Researcher: The binder, an antibody Fv, covers a surface of strands and loops on large ribosomal subunit protein bL27, with hydrophobic patches bordered by charged side chains. Numbering is sequential along each chain.

Target: MAHKKGQGASRNGRDSESKRLGLKVGAGQRVSTGSILVRQRGTKWHPAVNVGRGKDDTLFALVDGIVVMKKTDRTYVSVIPQA

Starting design: VH: QVQLQESGPGLVKPSETLSLTCTVSGGSISSGYYLWGWIRQPPGKGLEWIGSIVSSGLTYYNPSLKSRVTISVDTSKNQFSLKMNSMTAADTAVYYCARPGEGIDDSGIRITKSGFAYWGQGTLVTVSS VL: QSALTQPPSVSGAPGQRVAISCTGSSANIGAFNDVHWYQQLPRTAPKLLIYGSDERPSGVPDRFSGSQSGTSASLVITGLQPEDEADYFCQSLDSSLRARVFGTGTKVTVL

Structure prediction before any mutation:
């Protein structure tokens, strides 16, 4: 719940412009089929339910739904279909 | 092992509604978030995705068919169904139900693939007066 | 109806190499690295042969391989066998249609 680090966290926050690598969506965010979820070099984030992985390790949604992330020994990104 | 089997009439009159059911065995429709699909193939021709459904009832349709297609699920019977209105001769095809496959990543975690790995045997539906 | 184009037929003698192209657009193959291939033997249901553009399901021989570049994909069969005589279809997600789209199909004939 709390993401604060004792100051204005994320002041130099992520630039969500399409030119940059990184996570493009947050947990709980609604996405459409084909939405890019992560641009990455290598596999910082791993696909799980209804998430495809492109050749350049980009992760994209295979369905319309809600983004869910699960951390185990690695971080998995899923899209859960939701009405 | 998950198995799928189509059932329904093989003959439909023009303008009438096709109704098909896919019965799933060896696994539960309620497990996972699979897009359970309907795909058709006119004789001697290619494959066409009709639509898919998740166990929650959320549907995805081919835009070219959406106006006359309804897909539904009955999790208590472990079945999902296709209704297609206003059938014509052009709708004569083998109708398949199908489910996406699972993969295992290099950590041993099961993942959902997007390709259709499990198929029913198919049922021919002829539209003829 | 189909957004993906394949040659209608290819042929080869036993032991030879054949390649099947699958040409799409920036809305499908060009947007996603996730092309699937299906083999369909006569009077049977399609069988998933390649997923994720280059991965083989368990039980699929390594003489089948897939690749993708730009807006196109390719299925290659090396060491062609008589039982490989079948129809082959590619499939992709299309972001413009928000749909799964199949290729037009290719008949492989073993001479």
């Amino acid at each position: 719940m709390a993401h604060k680090k004792g100051q204005g966290a994320s002041r130099n926050g992520r630039d969500s412009e399409s030119k940059r690598l990184g996570l493009k969506v947050g947990a709980g965010q609604r996405v459409s089929t084909g939405s890019i979820l992560v641009r990455q070099r290598g596999t910082k984030w791993h696909p799980a339910v209804n998430v495809g992985r492109g050749k350049d390790d980009t992760l994209f949604a295979l369905v319309d739904g809600i983004v869910v992330m699960k951390k185990t020994d690695r971080t998995y990104v899923s899209v859960i279909p939701q009405a | 092992q998950v198995q799928l089997q189509e059932s329904g009439p093989g003959l439909v009159k023009p303008s009438e509604t096709l109704s098909l059911t896919c019965t799933v065995s060896g696994g539960s429709i309620s497990s996972g978030y699979y897009l359970w699909g309907w795909i058709r193939q006119p004789p001697g021709k290619g494959l066409e995705w009709i639509g898919s459904i998740v166990s929650s009832g959320l549907t995805y349709y081919n835009p070219s068919l959406k106006s006359r297609v309804t897909i539904s699920v009955d999790t208590s019977k472990n079945q999902f169904s296709l209704k297609m209105n206003s059938m014509t001769a052009a709708d004569t095809a083998v109708y398949y139900c199908a489910r996406p496959g699972e993969g295992i990543d290099d950590s041993g975690i099961r993942i959902t693939k997007s390709g259709f790995a499990y198929w029913g045997q198919g049922t021919l539906v002829t539209v003829s007066s | 109806q189909s957004a993906l184009t394949q040659p209608p037929s290819v042929s080869g003698a036993p032991g030879q190499r054949v390649a099947i192209s699958c040409t799409g657009s920036s809305a499908n193959i060009g947007a996603f690295n996730d092309v699937h291939w299906y083999q369909q033997l006569p009077r049977t249901a399609p069988k998933l042969l390649i997923y994720g553009s280059d991965e083989r399901p368990s039980g699929v021989p390594d003489r089948f391989s897939g690749s993708q570049s730009g807006t196109s994909a390719s299925l290659v069969i090396t060491g062609l066998q008589p039982e490989d005589e079948a129809d082959y279809f590619c499939q992709s997600l299309d972001s413009s249609l928000r749909a799964r789209v199949f290729g037009t199909g290719t008949k492989v004939t073993v001479l």

Modeller: All structures and outcomes here are computed predictions of binding, and none comes from an assay. Initially, the heavy chain reaches the target's Val49, Val63, Arg74 and Pro81, while the light chain lies over its Lys55, Phe60 and Leu62.

Researcher: One variant changes heavy-chain tyrosine 60 to aspartate, with light-chain asparagine 33 to aspartate, aspartate 34 to glutamate and arginine 98 to leucine. What happens?

Modeller: The modelled interaction gets much weaker, and no reliable pose emerges. Heavy-chain Tyr60 and light-chain Arg98 both engage the target's Asp64 in the incumbent, our best design so far. Removing that salt bridge and adding acid nearby may hurt, though the changes cannot be separated.

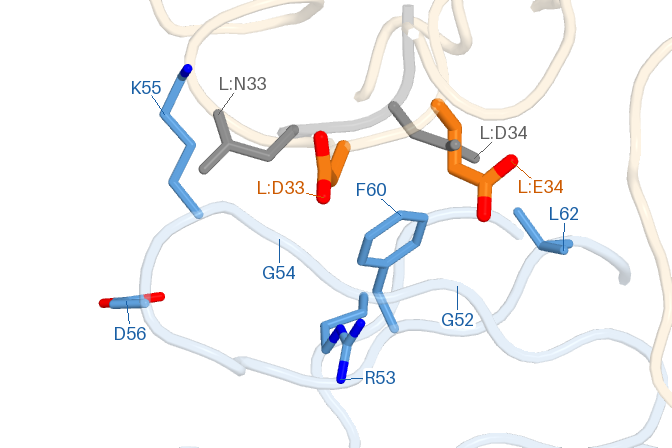
Light-chain asparagine 33 to aspartate and aspartate 34 to glutamate near target Lys55 and Phe60, with old side chains gray, new ones orange and target residues blue. Dashes in these pictures mark polar contacts in a single prediction; the text goes by what most predictions agree on, which may be fewer bonds.

Researcher: What about heavy-chain isoleucine 109 to methionine and threonine 112 to isoleucine?

Modeller: The modelled interaction weakens, and the pose is uncertain. In the incumbent's third heavy-chain loop, Ile109 rests on target Tyr76, and Thr112 makes a backbone hydrogen bond with target Ala48. Either change might disturb that fit.

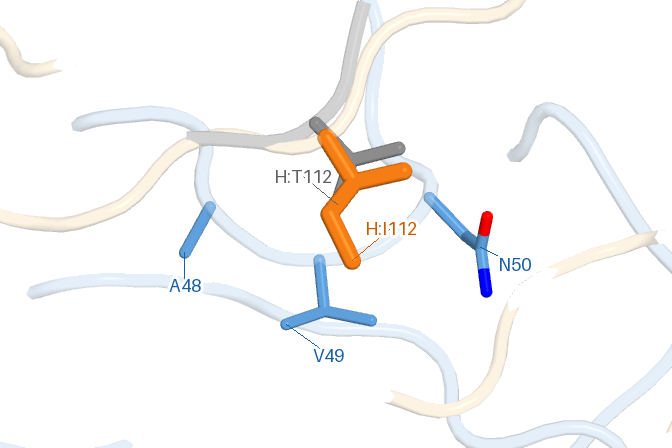
Heavy-chain threonine 112 to isoleucine, with target Ala48, Val49 and Asn50.

Researcher: And heavy-chain tyrosine 60 to aspartate with light-chain arginine 100 to glutamine?

Modeller: This pair gives a weaker modelled interaction. The aspartate hydrogen-bonds to target Thr33, but gives up the tyrosine's packing on Val63 and sits near Asp64, where like charges probably repel. The glutamine loses the arginine's hydrogen bond to the target's Leu62 backbone.

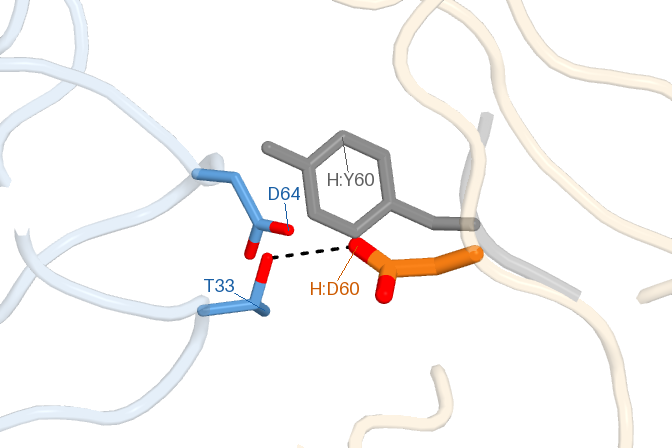
Heavy-chain tyrosine 60 to aspartate near target Thr33 and Asp64, with the old binder laid onto the new pose.

Researcher: What does light-chain asparagine 33 to glycine do alone?

Modeller: It makes the modelled interaction much stronger, and this variant becomes the incumbent. The asparagine lies against target Gly54 and Lys55, which the glycine only grazes. Less crowding or a freer backbone may let the first light-chain loop settle. Elsewhere, heavy-chain Ile109 gains target Lys70, while heavy-chain Ser107 loses its hydrogen bond to target Arg74.

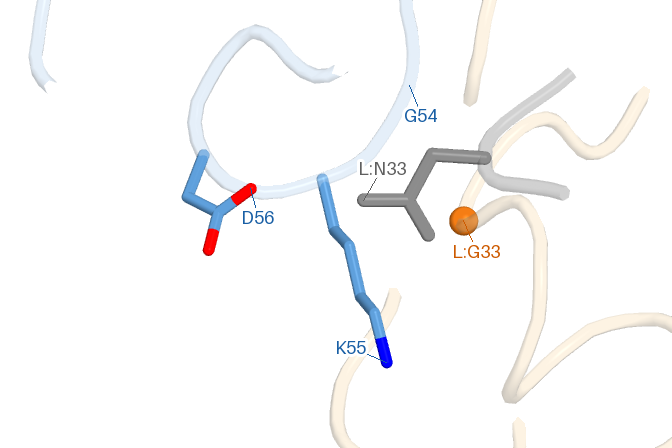
Light-chain asparagine 33 to glycine, with target Gly54, Lys55 and Asp56.

Researcher: How does heavy-chain threonine 112 to aspartate fare?

Modeller: The modelled interaction gets weaker. The aspartate keeps a hydrogen bond to the target's Asn50 backbone but loses the backbone bond with Ala48 and the packing on Leu62. Heavy-chain Ile111 also leaves target Ala48, suggesting that the loop shifts. A new salt bridge from light-chain Asp54 to target Lys55 does not compensate.

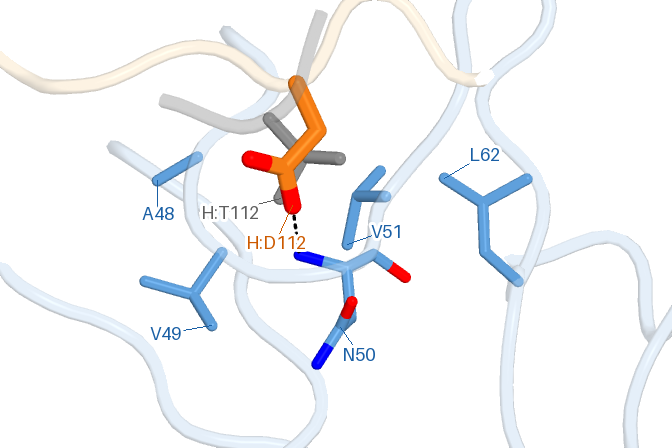
Heavy-chain threonine 112 to aspartate, with target Ala48, Asn50 and Leu62.

Researcher: Suppose we change light-chain phenylalanine 32 to glycine and arginine 100 to tryptophan?

Modeller: Then the modelled interaction is far weaker, without a dependable pose. Glycine removes the ring covering target Gly34 and Phe60, and tryptophan replaces the side chain bonded to the Leu62 backbone. Losing the ring is a plausible cause, but neither change is isolated.

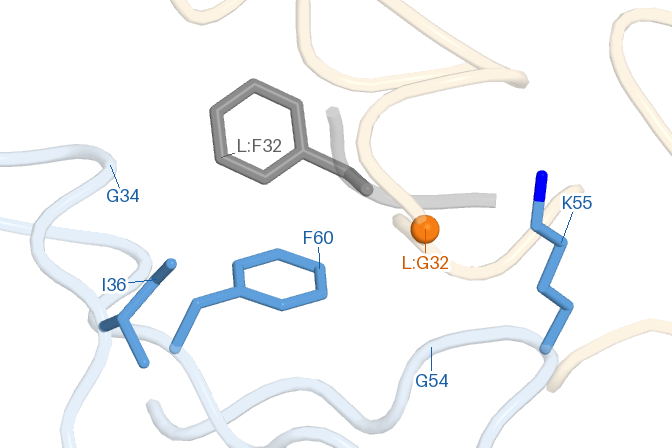
Light-chain phenylalanine 32 to glycine, with target Gly34, Lys55 and Phe60.

Researcher: What of heavy-chain leucine 58 to lysine and threonine 112 to aspartate, plus light-chain glycine 33 to leucine and arginine 100 to glutamate?

Modeller: Together they weaken the modelled interaction greatly, leaving the binder's placement unclear. The aspartate is already unfavorable alone, leucine restores bulk beside target Gly54, and lysine puts a charge where the incumbent packs against target Pro81. Their separate shares are unknown.

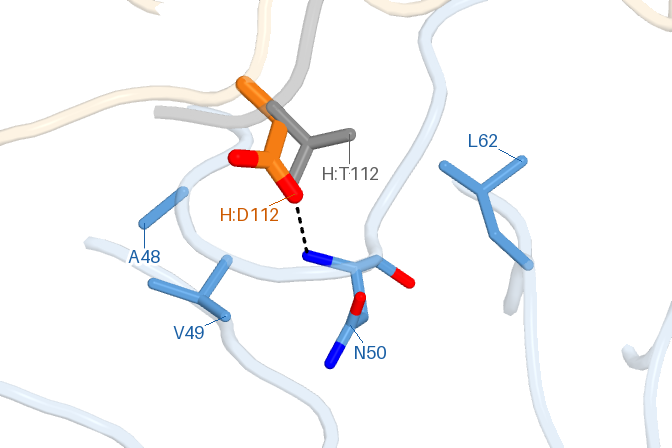
Heavy-chain threonine 112 to aspartate, with target Ala48, Val49, Asn50 and Leu62.

Researcher: How about heavy-chain serine 107 to glutamine with light-chain aspartate 34 to tyrosine?

Modeller: The modelled interaction gets stronger, and both changes carry forward. The glutamine keeps the serine's hydrogen bond to target Asp73, adds one to Thr72 and leans on Arg74. Where the aspartate meets only target Phe60, the tyrosine also covers Gly52, Arg53 and Leu62. A ring probably suits this largely nonpolar patch better than a charge, though either change could supply the gain.

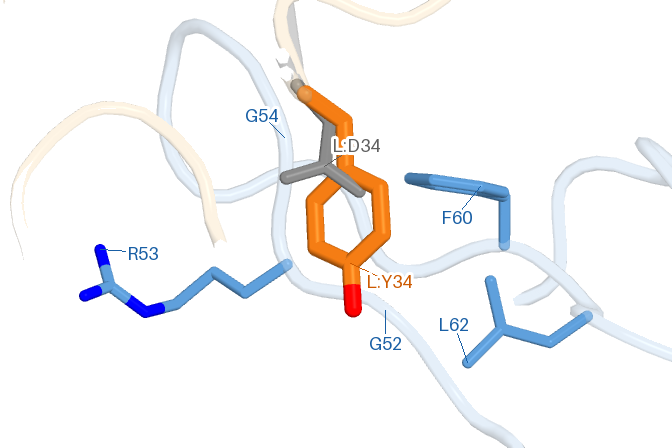
Light-chain aspartate 34 to tyrosine, with target Gly52, Arg53, Phe60 and Leu62.

Researcher: What follows from heavy-chain leucine 35 to methionine, leucine 58 to glutamine and isoleucine 109 to arginine, with light-chain arginine 100 to lysine?

Modeller: A much weaker modelled interaction, with no trustworthy pose. The replaced heavy-chain residues pack on target Val63, Pro81 and Tyr76, respectively. The new arginine might also be repelled by target Lys70 and Arg74, but no single cause can be assigned.

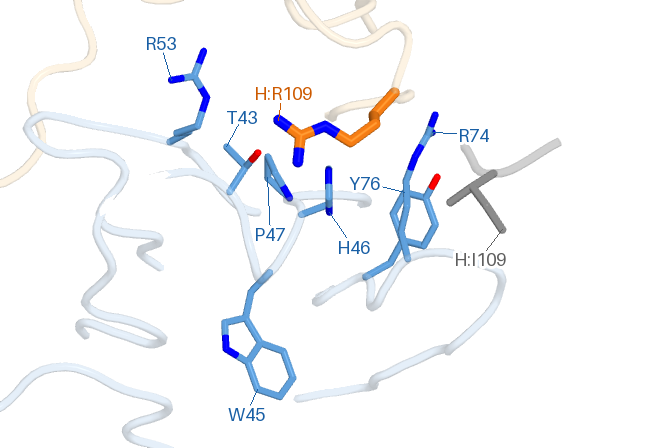
Heavy-chain isoleucine 109 to arginine near target Arg74 and Tyr76, with the variant laid onto the earlier design's pose.

Researcher: And heavy-chain threonine 112 to lysine?

Modeller: The modelled interaction weakens sharply. The lysine lies against target Val49 but loses the hydrogen bonds to the Ala48 and Asn50 backbone. Since aspartate also loses the Ala48 bond, this site seems to need threonine's compact, polar shape more than either charge.

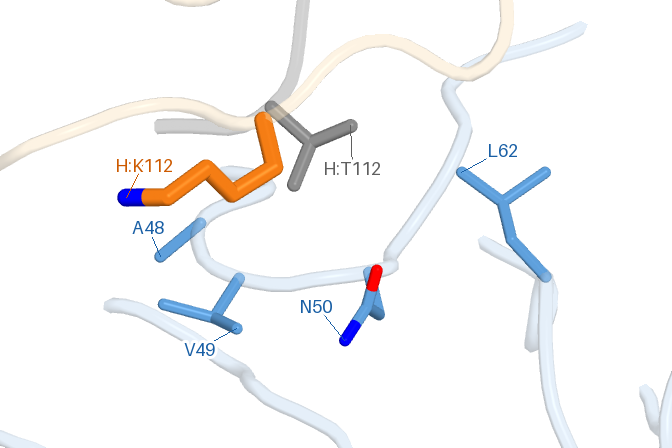
Heavy-chain threonine 112 to lysine, with target Ala48, Val49 and Asn50.

Researcher: What happens with heavy-chain aspartate 105 to tyrosine?

Modeller: That change leaves the modelled interaction much weaker and the pose unresolved. The aspartate forms a salt bridge with target Arg74 and a hydrogen bond with Tyr76. A bulky, neutral ring cannot supply that charge pairing, which likely anchors the loop.

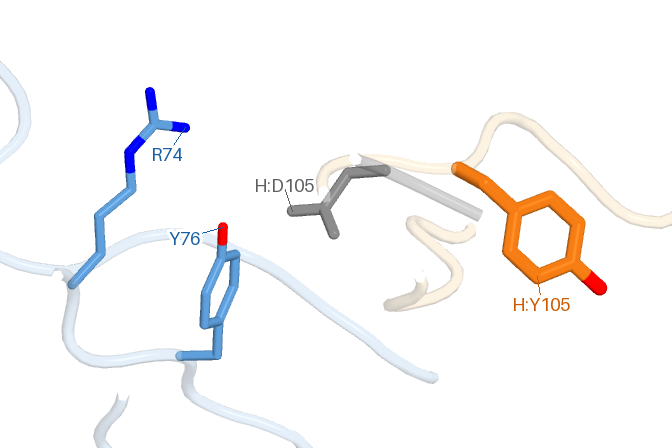
Heavy-chain aspartate 105 to tyrosine, with target Arg74 and Tyr76.

Researcher: Consider heavy-chain tyrosine 33 to serine and leucine 58 to asparagine, with light-chain phenylalanine 32 and tyrosine 34 each to leucine.

Modeller: The modelled interaction gets far weaker. The serine keeps the backbone bond to target Asn50 but gives up packing on Val49, Ile80 and Pro81. The asparagine also leaves Pro81, while bonding to the Gln82 backbone. Light-chain Leu32 loses the backbone bond with target Lys55, and Leu34 misses target Arg53 and Leu62. Smaller side chains probably cover these patches too thinly.

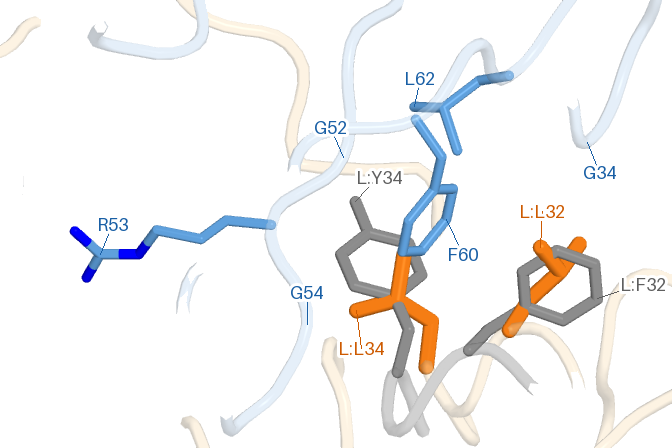
Light-chain tyrosine 34 to leucine and phenylalanine 32 to leucine, with target Gly34, Arg53, Phe60 and Leu62.

Researcher: What about heavy-chain valine 54 to isoleucine?

Modeller: The modelled interaction is essentially unchanged, so the incumbent stays. The isoleucine keeps target Pro81 and reaches Val63, but heavy-chain Leu58 loses target Pro81, Gln82 and Ala83. The gain and loss may cancel.

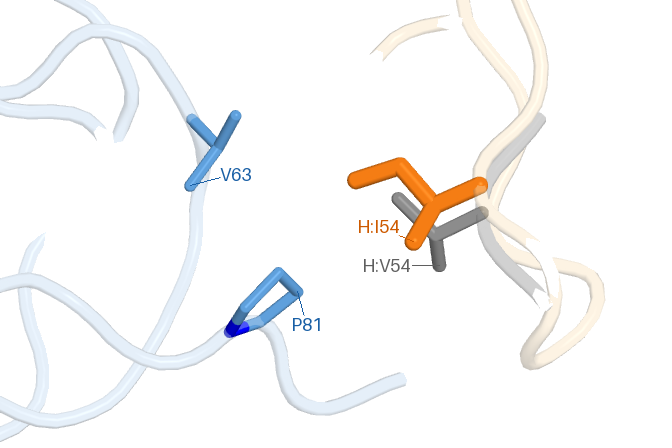
Heavy-chain valine 54 to isoleucine, with target Val63 and Pro81.

Researcher: And heavy-chain glutamine 107 to glutamate and lysine 113 to glutamine, with light-chain phenylalanine 32 to tyrosine and arginine 100 to tryptophan?

Modeller: The modelled interaction strengthens, making this the incumbent. The glutamate adds a salt bridge to target Arg74 and a hydrogen bond to Tyr76, despite the like charge of nearby Asp73. The new glutamine only brushes target Leu62. The tyrosine keeps the ring contacts and adds a hydrogen bond to the target's Gly34 backbone, while the tryptophan trades its predecessor's hydrogen bond for packing on Leu62. Credit belongs to the set, but tryptophan evidently can fit here, pointing to the glycine in the earlier pairing as the likelier problem.

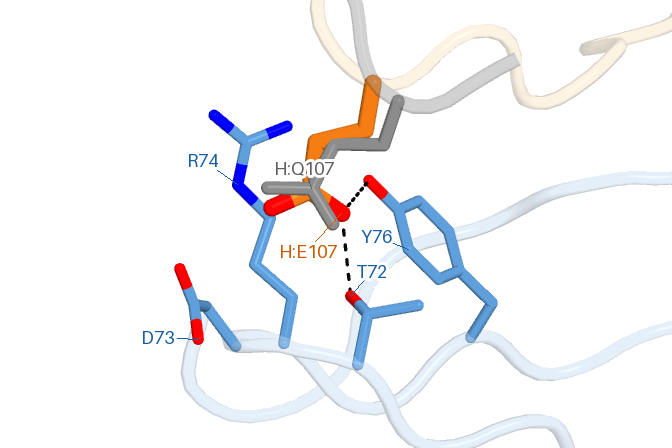
Heavy-chain glutamine 107 to glutamate, with target Thr72, Asp73, Arg74 and Tyr76.

Researcher: What does light-chain tyrosine 34 to phenylalanine do?

Modeller: It makes the modelled interaction weaker. The phenylalanine keeps target Phe60 but loses Gly52, Arg53 and Leu62. The tyrosine shows no hydrogen bond to the target, so its hydroxyl may help by extending or positioning the ring.

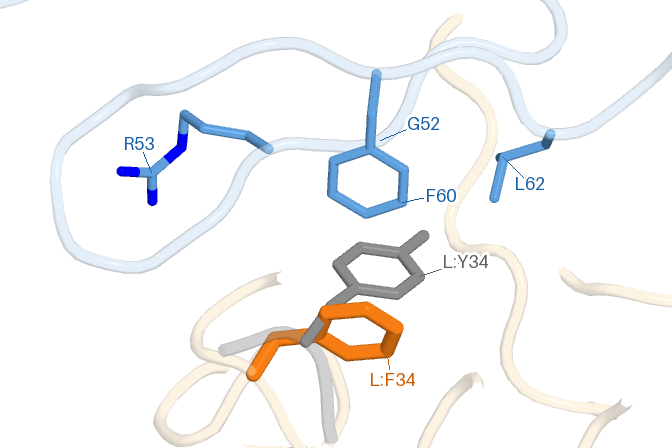
Light-chain tyrosine 34 to phenylalanine, with target Gly52, Arg53, Phe60 and Leu62.

Researcher: Which design comes out best overall?

Modeller: The incumbent, which carries heavy-chain Glu107 and Gln113 with light-chain Tyr32, Gly33, Tyr34 and Trp100. Its modelled interaction is much stronger than the starting design's, and its interface is confidently predicted.

Final design: VH: QVQLQESGPGLVKPSETLSLTCTVSGGSISSGYYLWGWIRQPPGKGLEWIGSIVSSGLTYYNPSLKSRVTISVDTSKNQFSLKMNSMTAADTAVYYCARPGEGIDDEGIRITQSGFAYWGQGTLVTVSS VL: QSALTQPPSVSGAPGQRVAISCTGSSANIGAYGYVHWYQQLPRTAPKLLIYGSDERPSGVPDRFSGSQSGTSASLVITGLQPEDEADYFCQSLDSSLRAWVFGTGTKVTVL

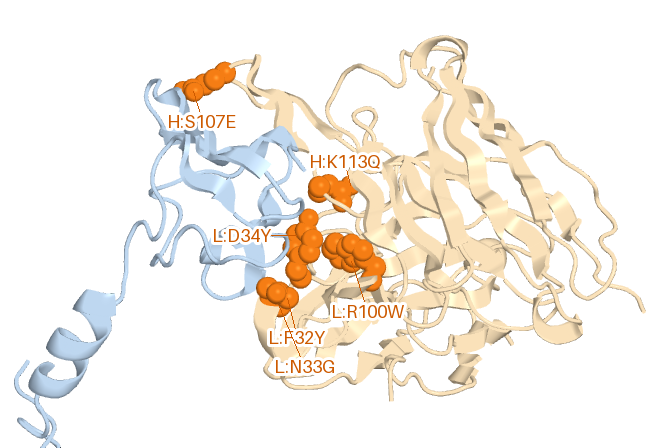
The final complex, with the target pale blue, the binder pale orange and side chains that differ from the start as orange spheres.

Researcher: So what does this target want from a binder?

Modeller: The predictions favor aromatic cover over its Phe60 and Leu62, especially from light-chain Tyr34, with glycine at light-chain 33 beside target Gly54. They favor acidic side chains facing target Arg74, above all heavy-chain Asp105, and heavy-chain Thr112 against the target's Ala48 and Asn50 backbone. With less certainty, since these positions change only in combination, they favor rings at light-chain 32 and 100, heavy-chain Tyr33 over target Val49 and Pro81, and heavy-chain Tyr60 at target Val63 and Asp64. They argue against charge at heavy-chain 112, acid beside target Asp64, and shrinking the rings that cover the hydrophobic patches.